# Reading an antibody interface on a bacterial PilZ domain protein

The target is a bacterial PilZ domain-containing protein, and the binder is an antibody Fv with heavy (HC) and light (LC) variable domains.

Target sequence: MAIPQGRRQYSRTSVKWPVTLLTSQDKTEGETENVSPTGVFISCTVVPLSEGSLRLVIKVPGHQPINVAGKVVWSKVLNPNKGAPSFGVGVQFTKISENDSHFLREVILKRYGKMINRLIA

Starting Fv: VH: EVQLVESGGGLVQPGGSLRLSCAASGFTFSNYYMHWVRQAPGKGLEWVAGILIQLSGTYYADSVKGRFTISADTSKNTAYLQMNSLRAEDTAVYYCARSRASRPLDLDYWGQGTLVTVSS VL: DIQMTQSPSSLSASVGDRVTITCRASQFVKNIKVAWYQQKPGKAPKLLIYGASKLQSGVPSRFSGSGSGTDFTLTISSLQPEDFATYYCQQTYSYPATFGQGTKVEIK

Predicted structure:
């Protein structure tokens, strides 16, 4: 499925993993909404202050935490005006280990493989 | 070191307009929320509006929504409250206050306040 | 919206007394947070406590906060002459921000 968000090379996989967003001044907790080998969409209760670099610690069930560097490419308010603050944050990875990048590609491939198996069942 | 200085209060007739300013110094303005909180004479505190400077995200109390507009100018380190269609019940001391992005509703520094009187 | 109800509305106490002010949220919210403010006559409010129990920088240690769920307290362990003021609680969980009605502390 093509999504107009720049030139995306991979489909995003919808996963709900806890994530910590670290800037030089703040630490924020959030949850992934979707992920690709090159980026992640996160929902959180506090937006990162810096538009520049941040570090993400993504807690993947059954796998060691993924530590990546990234930059915020967009932010938006998810629940305007009332209720607890909620923000969407799009992060493009800038440094990711080969092991973690490989893992994310494998997650996408496994979900693609599961989709094909359901179609032939 | 952190300073917030309000200005622009005064006497205005019902239905009139005023614009309040909050000049900020001593911190990196764009990294914070700015808020307006008012206090009617002899009464308690009422939060009015807030703005997340970085995203220009705005929040309003129901009592002022549609009549008041919060804004900020990062080149001047100044937040504003445009108050239109003023009513007698808007009579209050208006404080500006800031909060950290990580604690959006903890109002850690306040200005001195500016008085708005809405009276015929 | 979450309403905050303070009690008492006023109290009189002597220097050295332990003073406790309570604040109740109108609904239970997991992880609700509360701030406490002091306001002296003719002055702006000053933040004392955030996150229900954390002391703001520069605030004397005789001030403390506690509570969770719906019930929160501010305690002054030994009231000083400069503590004559009105105290406000505020839920800091969600918009709109809401304050209690205030508690006026008078020195006997």
């Amino acid at each position: 499925m093509a999504i107009p968000q720049g030139r995306r090379q991979y489909s995003r996989t919808s996963v709900k993993w806890p994530v910590t967003l670290l800037t030089s001044q703040d630490k924020t907790e959030g949850e992934t909404e979707n992920v690709s080998p090159t980026g992640v969409f996160i929902s959180c209760t506090v937006v990162p202050l810096s538009e520049g670099s941040l570090r993400l610690v993504i807690k993947v069930p059954g796998h060691q935490p993924i530590n990546v560097a990234g930059k915020v490419v967009w932010s938006k308010v998810l629940n305007p005006n009332k209720g607890a603050p909620s923000f969407g944050v799009g992060v493009q990875f800038t440094k990711i280990s080969e092991n973690d990048s490989h893992f994310l590609r494998e997650v996408i491939l496994k979900r693609y493989g599961k989709m094909i198996n359901r179609l032939i069942a | 070191e952190v300073q917030l200085v309000e200005s622009g209060g005064g006497l205005v007739q019902p239905g009139g307009s005023l614009r309040l300013s909050c000049a900020a110094s001593g911190f990196t303005f764009s990294n914070y929320y700015m808020h307006w909180v008012r206090q009617a004479p002899g009464k308690g505190l009422e939060w009015v509006a807030g703005i997340l400077i970085q995203l220009s995200g705005t929040y309003y109390a129901d009592s002022v929504k549609g009549r008041f507009t919060i804004s900020a100018d990062t080149s001047k380190n100044t937040a504003y409250l445009q108050m239109n269609s003023l009513r007698a019940e808007d009579t209050a001391v208006y404080y500006c206050a800031r909060s950290r992005a990580s604690r959006p509703l903890d109002l850690d520094y306040w200005g001195q306040g500016t008085l708005v009187t809405v009276s015929s | 919206d979450i309403q905050m109800t303070q009690s008492p509305s006023s109290l009189s106490a002597s220097v050295g007394d332990r003073v406790t002010i309570t604040c109740r949220a109108s609904q239970f919210v997991k992880n609700i947070k509360v701030a406490w403010y002091q306001q002296k006559p003719g002055k702006a409010p000053k933040l004392l406590i955030y996150g229900a129990s954390k002391l703001q920088s520069g605030v004397p240690s005789r001030f403390s906060g506690s509570g969770s769920g719906t019930d929160f307290t501010l305690t002054i362990s030994s009231l000083q002459p400069e503590d004559f003021a009105t105290y406000y609680c505020q839920q800091t969980y969600s918009y709109p921000a809401t304050f209690g009605q205030g508690t006026k502390v008078e020195i006997k």

The site combines strands and loops. At the start, the HC meets a hydrophobic patch formed by target Val47, Leu49 and Phe87, plus the nearby Asp26, while the LC lies against the target loop from Lys82 to Pro85. Numbering is sequential along each chain, rather than by an antibody scheme.

All structures and binding effects here are computational estimates that only experiments could confirm. Each design is compared with the parent, meaning the best design so far.

## 1. HC Asn31→Asp + LC Tyr93→Phe

Predicted affinity is lower. In the parent, HC Asn31 grazes target Leu49 and LC Tyr93 packs against target Ala84. The mutations put a charge near a hydrophobic residue and remove a hydroxyl, but the variant cannot be placed reliably, so either could be responsible.

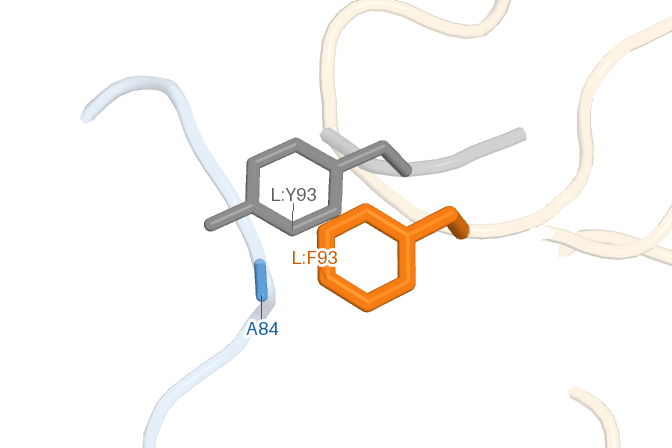
LC Tyr93→Phe beside target Ala84, with the old side chain in gray, the new one in orange and target residues in blue. Throughout, dashed lines are the polar contacts of just the one model drawn; a bond that most other predictions lack is treated as absent in the text.

## 2. HC Asn31→His

This mutation is expected to enhance affinity, and the design becomes the parent. Both side chains at this CDR-H1 position only brush target Leu49, so the contacts do not explain the gain.

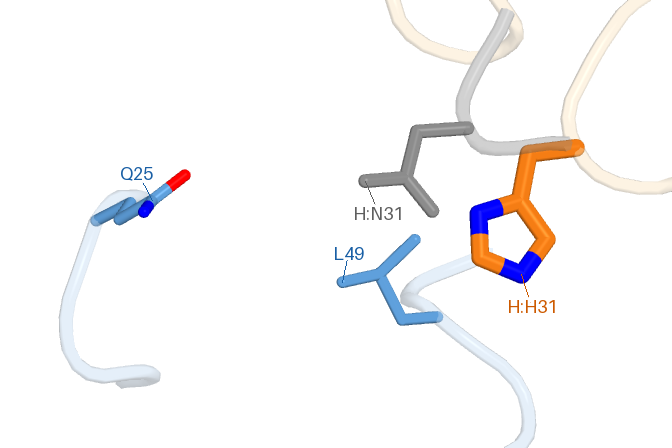
HC Asn31→His near target Gln25 and Leu49.

## 3. HC Tyr33→Lys + HC Thr58→Asn

Predicted binding is much weaker. HC Tyr33 lightly touches target Phe87 in the parent, as HC Thr58 does target Pro80. The variant has no dependable binding mode. A charged lysine may suit the hydrophobic patch poorly, though its effect is not isolated.

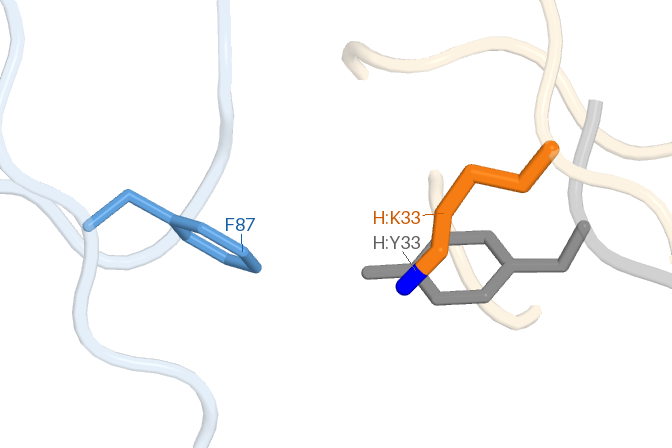
HC Tyr33→Lys beside target Phe87.

## 4. HC Leu55→Val + HC Tyr59→Leu + HC Ala101→Phe + LC Tyr95→Trp

The modelled interface deteriorates sharply. In the parent, HC Leu55 lies on the target strand from Ser75 to Val77, HC Tyr59 meets target Pro80, and HC Ala101 skims target Val46 and Val47. LC Tyr95 packs against target Pro85 and shares a backbone hydrogen bond with Gly83.

The replacements are all hydrophobic, but two shrink and two grow. That may leave both gaps and crowding, although the model is too uncertain to show where.

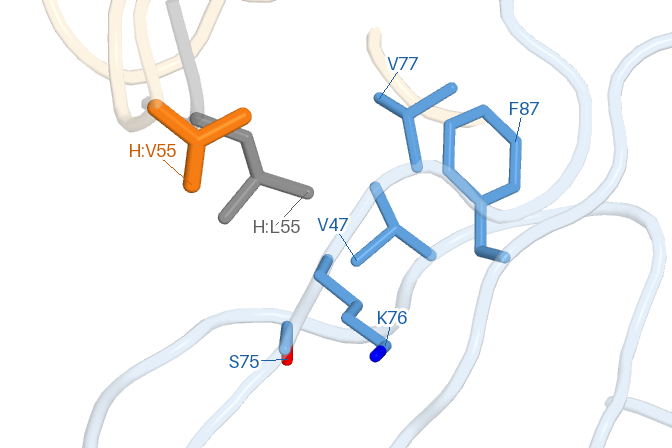
HC Leu55→Val, overlaid on the parent's pose, with target Val47, Ser75, Lys76, Val77 and Phe87.

## 5. HC Tyr33→Phe + HC Gln54→His + HC Ser102→Tyr + LC Tyr95→Ile

This is a far poorer predicted binder. The original HC residues make only glancing contacts with the target: Tyr33 with Phe87, Gln54 with the stretch from Val47 to Ser50, and Ser102 with Val46. LC Ile95 gives up the ring that rests on target Pro85. With no trustworthy structure, these effects cannot be separated.

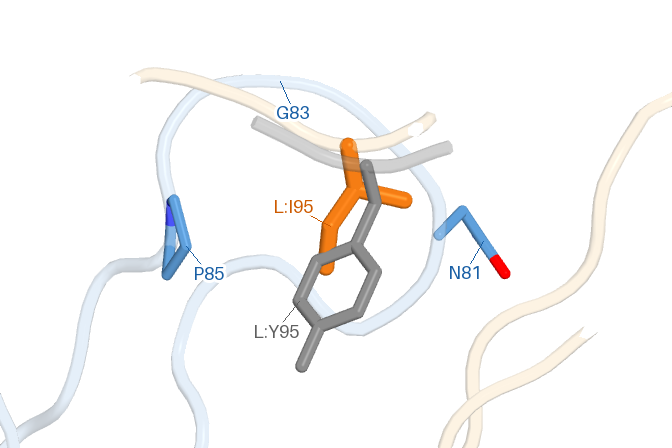
LC Tyr95→Ile near target Asn81, Gly83 and Pro85.

## 6. HC Leu55→Ser + HC Tyr59→Asp

The pair is expected to reduce affinity greatly. Two CDR-H2 side chains that cover the target's Ser75 to Val77 strand and Pro80 become small and polar, and no clear pose emerges. Lost nonpolar packing is a plausible cause, consistent with design 4, which also shrinks both.

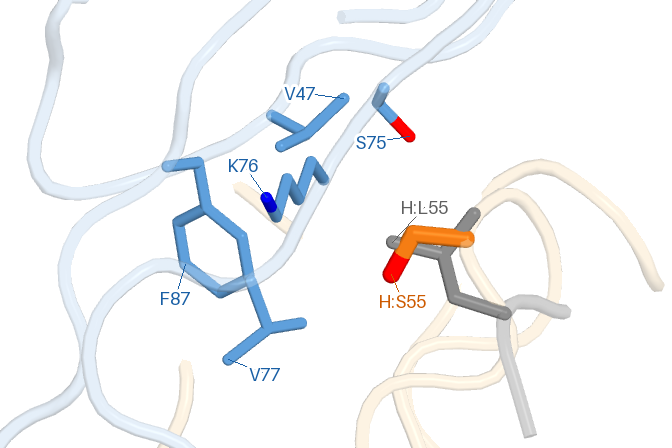
HC Leu55→Ser with target Val47, Ser75, Lys76, Val77 and Phe87.

## 7. HC Gln54→Thr + LC Tyr95→Ser

Predicted affinity is much lower. HC Thr54 is shorter than the glutamine that skims the target loop around Leu49. LC Ser95 could in principle keep the backbone bond to target Gly83, but has no ring to lay on Pro85. Either loss may matter, as the variant's placement is uncertain.

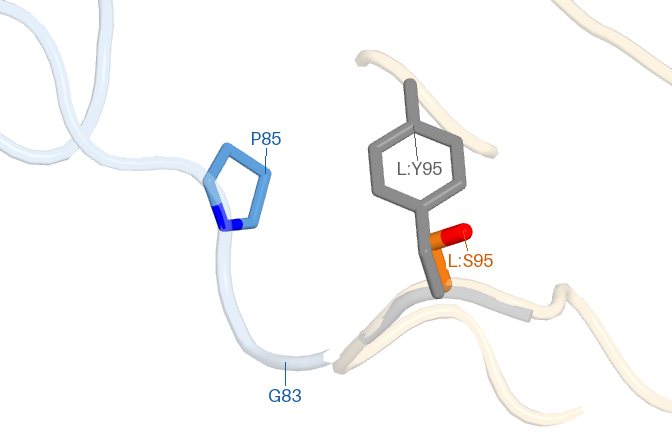
LC Tyr95→Ser, overlaid on the parent's pose, beside target Gly83 and Pro85.

## 8. HC Gln54→Ser + HC Ser102→Met

The modelled interface improves greatly, making this the new parent. Where HC Ser102 only grazes target Val46, Met102 nestles among target Thr23, Asp26, Lys27, Thr28, Val46 and Pro48. Its long, flexible side chain can fit against the nonpolar parts of these mixed residues. HC Ser54 retains just a light touch on target Leu49.

The Fv also shifts. HC Thr28 now hydrogen-bonds to target Glu51 through backbone and side chain, and HC His31 bonds to the backbone of target Ser50. In exchange, HC Leu55 leaves target Val77, HC Tyr59 leaves target Pro80, and HC Asp62 loses a salt bridge to target Lys82. Methionine looks like the main contributor, but the smaller Ser54 may permit the shift.

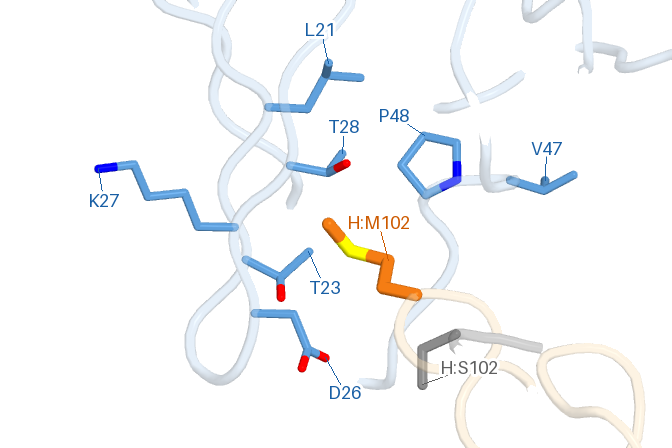
HC Ser102→Met among target Leu21, Thr23, Asp26, Lys27, Thr28, Val47 and Pro48.

## 9. HC Pro104→Arg

Predicted binding is far weaker. In CDR-H3, proline packs against target Val46, whereas arginine reaches to target Pro85. HC Arg103 gains contacts with target Gln25 and Asp26, but HC Tyr32 loses its hydrogen bond and packing with target Glu51, and HC Tyr59 leaves target Lys82. In this parent, removing proline's backbone restraint may unsettle the wider interface.

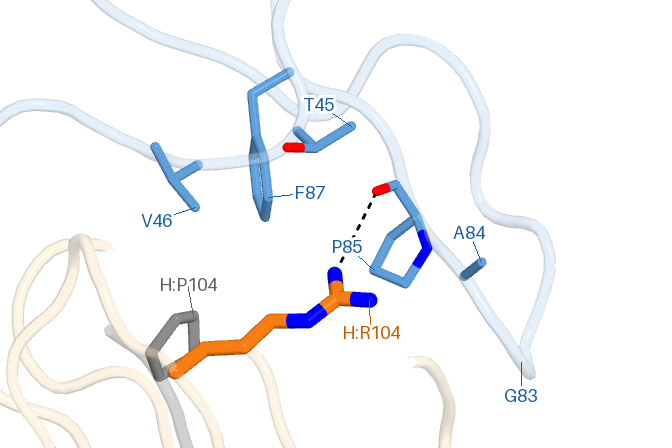
HC Pro104→Arg near target Val46, Pro85 and Phe87.

## 10. HC Leu52→His + HC Tyr59→Phe

Predicted affinity falls steeply. The parent's HC Leu52 packs against target Phe87, and HC Tyr59 against target Lys82 and Pro85. Phenylalanine keeps the ring, so the more polar histidine beside Phe87 is the likelier problem. That remains an inference, since both change together and the complex is poorly defined.

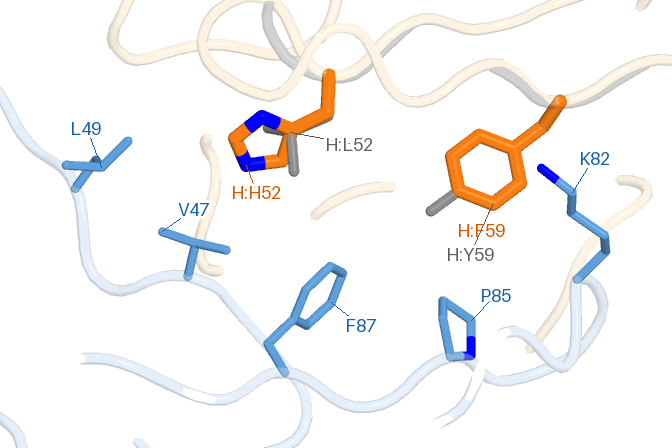
HC Leu52→His + HC Tyr59→Phe, overlaid on the parent's pose, with target Val47, Leu49, Lys82, Pro85 and Phe87.

## 11. HC Pro104→Arg + LC Tyr95→Asp

This design is a much poorer predicted binder. HC Arg104 again trades target Val46 for Pro85. LC Tyr95 lies along target Lys82, Gly83 and Pro85, while Asp95 only brushes Gly83 and lacks the backbone bond. HC Leu52 also leaves target Phe87, and HC Tyr59 leaves target Lys82 and Pro85. Arginine alone already does badly, so aspartate's share is unclear.

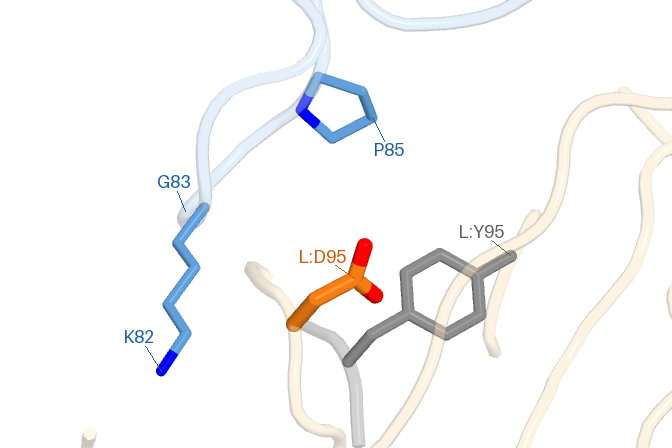
LC Tyr95→Asp beside target Lys82, Gly83 and Pro85.

## 12. HC Tyr32→Leu + LC Tyr95→Gln

These mutations are expected to reduce affinity substantially. Leucine cannot supply HC Tyr32's hydrogen bond to target Glu51, and glutamine lacks the flat ring that LC Tyr95 presents to the target's Lys82 to Pro85 loop. Weakening both areas at once may explain why no convincing pose is found.

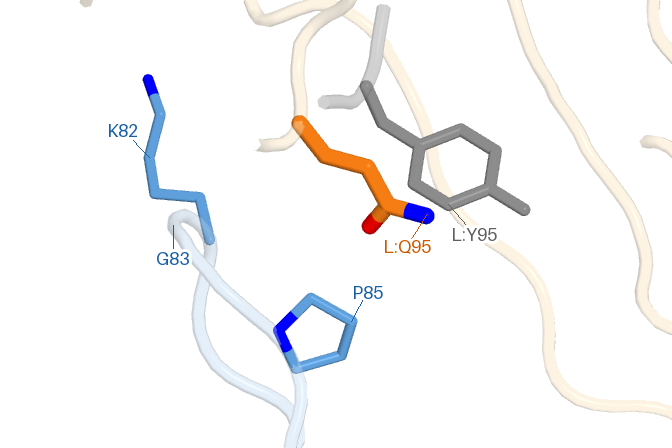
LC Tyr95→Gln beside target Lys82, Gly83 and Pro85.

## 13. LC Ala52→Thr

Predicted binding is weaker. Neither side chain at this CDR-L2 position has a steady target contact, yet HC Tyr59 stops packing against target Lys82, and LC Tyr95 against target Lys82 and Gly83. The effect appears indirect, and its route is unclear.

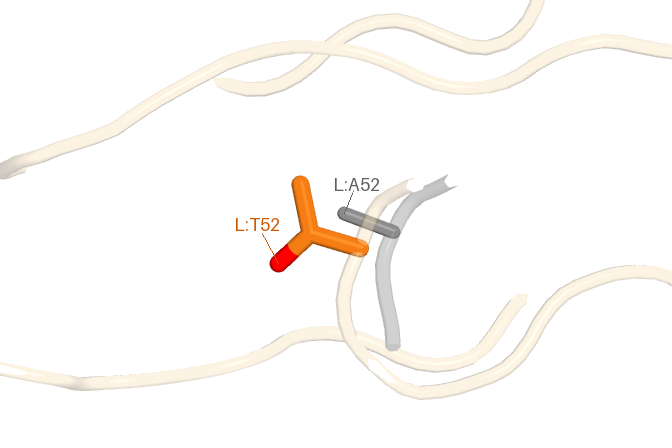
LC Ala52→Thr, with no target residue close enough to draw.

## 14. HC His31→Asn

Predicted affinity is essentially unchanged, and the parent keeps histidine. Asparagine also packs against target Leu49 and hydrogen-bonds to the Ser50 backbone. Elsewhere, HC Ala101 gains target Leu49 while HC Tyr59 loses target Lys82. Histidine's advantage in design 2 apparently does not carry over to this pose.

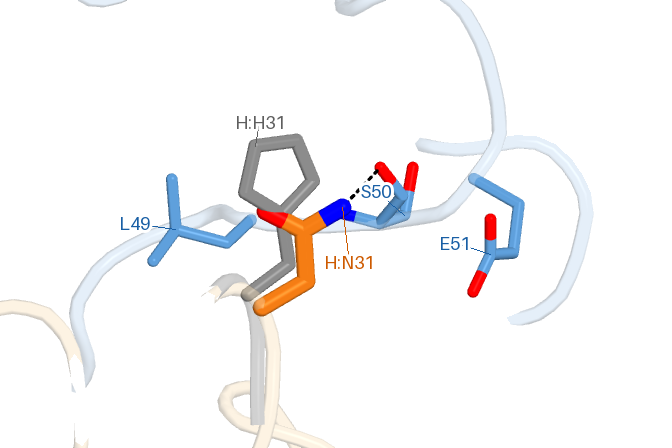
HC His31→Asn near target Leu49, Ser50 and Glu51.

## 15. HC Gly57→Val + HC Pro104→Arg + LC Ala52→Thr + LC Tyr95→Asp

The modelled interface improves, and all four mutations pass into the new parent. HC Val57 adds a light hydrophobic touch on target Val77 and Phe87, where glycine makes none, and HC Arg103 gains packing against target Asp26. HC Arg104, LC Thr52 and LC Asp95 have no steady target contact. The old contacts of HC Pro104, HC Tyr59 and LC Tyr95 disappear, as does HC Arg100's hydrogen bond to the target Gln25 backbone.

Three of these mutations appear in the poorer designs 9, 11 and 13. Val57 is the newcomer, but is never tested alone, and the contacts do not fully explain the gain.

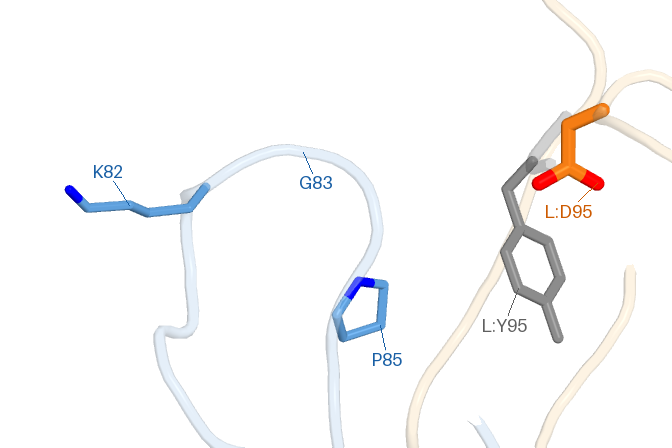
LC Tyr95→Asp with target Lys82, Gly83 and Pro85.

## 16. HC His31→Asn + HC Met102→Ser + LC Asp95→Tyr + LC Ala97→Leu

Predicted affinity is far lower. HC Ser102 hydrogen-bonds to target Asp26 and packs against Asp26 and Leu49, but gives up most of methionine's broad contact. The Fv shifts, breaking the hydrogen bonds from HC Thr28 and Tyr32 to target Glu51, and from HC position 31 to target Ser50.

LC Tyr95 recovers target Gly83 and Pro85, and HC Val57, Arg100 and Ala101 gain contacts, without making up the difference. LC position 97 stays clear of the target. Losing methionine is the likeliest cause, though it is not isolated.

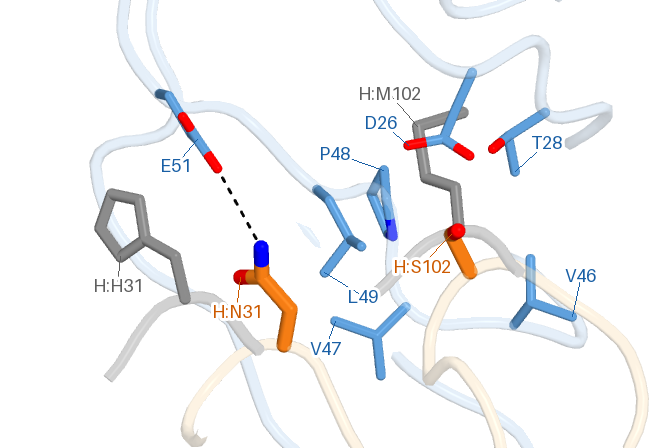
HC Met102→Ser + HC His31→Asn with target Asp26, Thr28, Val46, Pro48, Leu49 and Glu51.

## What the target wants from a binder

Design 15 is the best overall, with a confidently modelled interface and much stronger predicted binding than the start. It carries HC His31, Ser54, Val57, Met102 and Arg104, plus LC Thr52 and Asp95.

Final Fv: VH: EVQLVESGGGLVQPGGSLRLSCAASGFTFSHYYMHWVRQAPGKGLEWVAGILISLSVTYYADSVKGRFTISADTSKNTAYLQMNSLRAEDTAVYYCARSRAMRRLDLDYWGQGTLVTVSS VL: DIQMTQSPSSLSASVGDRVTITCRASQFVKNIKVAWYQQKPGKAPKLLIYGTSKLQSGVPSRFSGSGSGTDFTLTISSLQPEDFATYYCQQTYSDPATFGQGTKVEIK

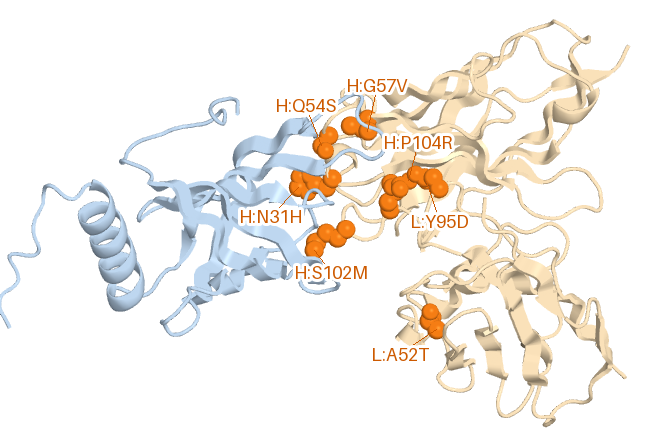
The final complex, with the target in pale blue, the binder in pale orange and side chains that differ from the start as orange spheres.

The predictions favor an interface carried by the HC. At its center, a long, flexible, nonpolar side chain, HC Met102, fits between the target's Thr23 to Thr28 segment and its Val46 and Pro48. Beside it, HC Arg100 forms a salt bridge with target Asp26 and packs against Gln25, while HC Arg103 also leans on Asp26.

Target Glu51 is matched by hydrogen-bond donors at HC Thr28 and Tyr32. HC position 31 accepts histidine or asparagine to reach target Leu49 and Ser50, and the small HC Ala101 also meets Leu49. Hydrophobic HC Leu52 and Leu55 cover target Phe87, with Leu55 extending to Ser75 and Lys76.

The predictions argue against polar replacements for those leucines, removing the HC Tyr32 hydrogen bond, or shrinking HC Met102, although each is tested only alongside other mutations. LC contact with the target's Lys82 to Pro85 loop is dispensable in the final combination, but HC Arg104, LC Thr52 and LC Asp95 are favored only together with HC Val57, so avoid treating them as independent gains.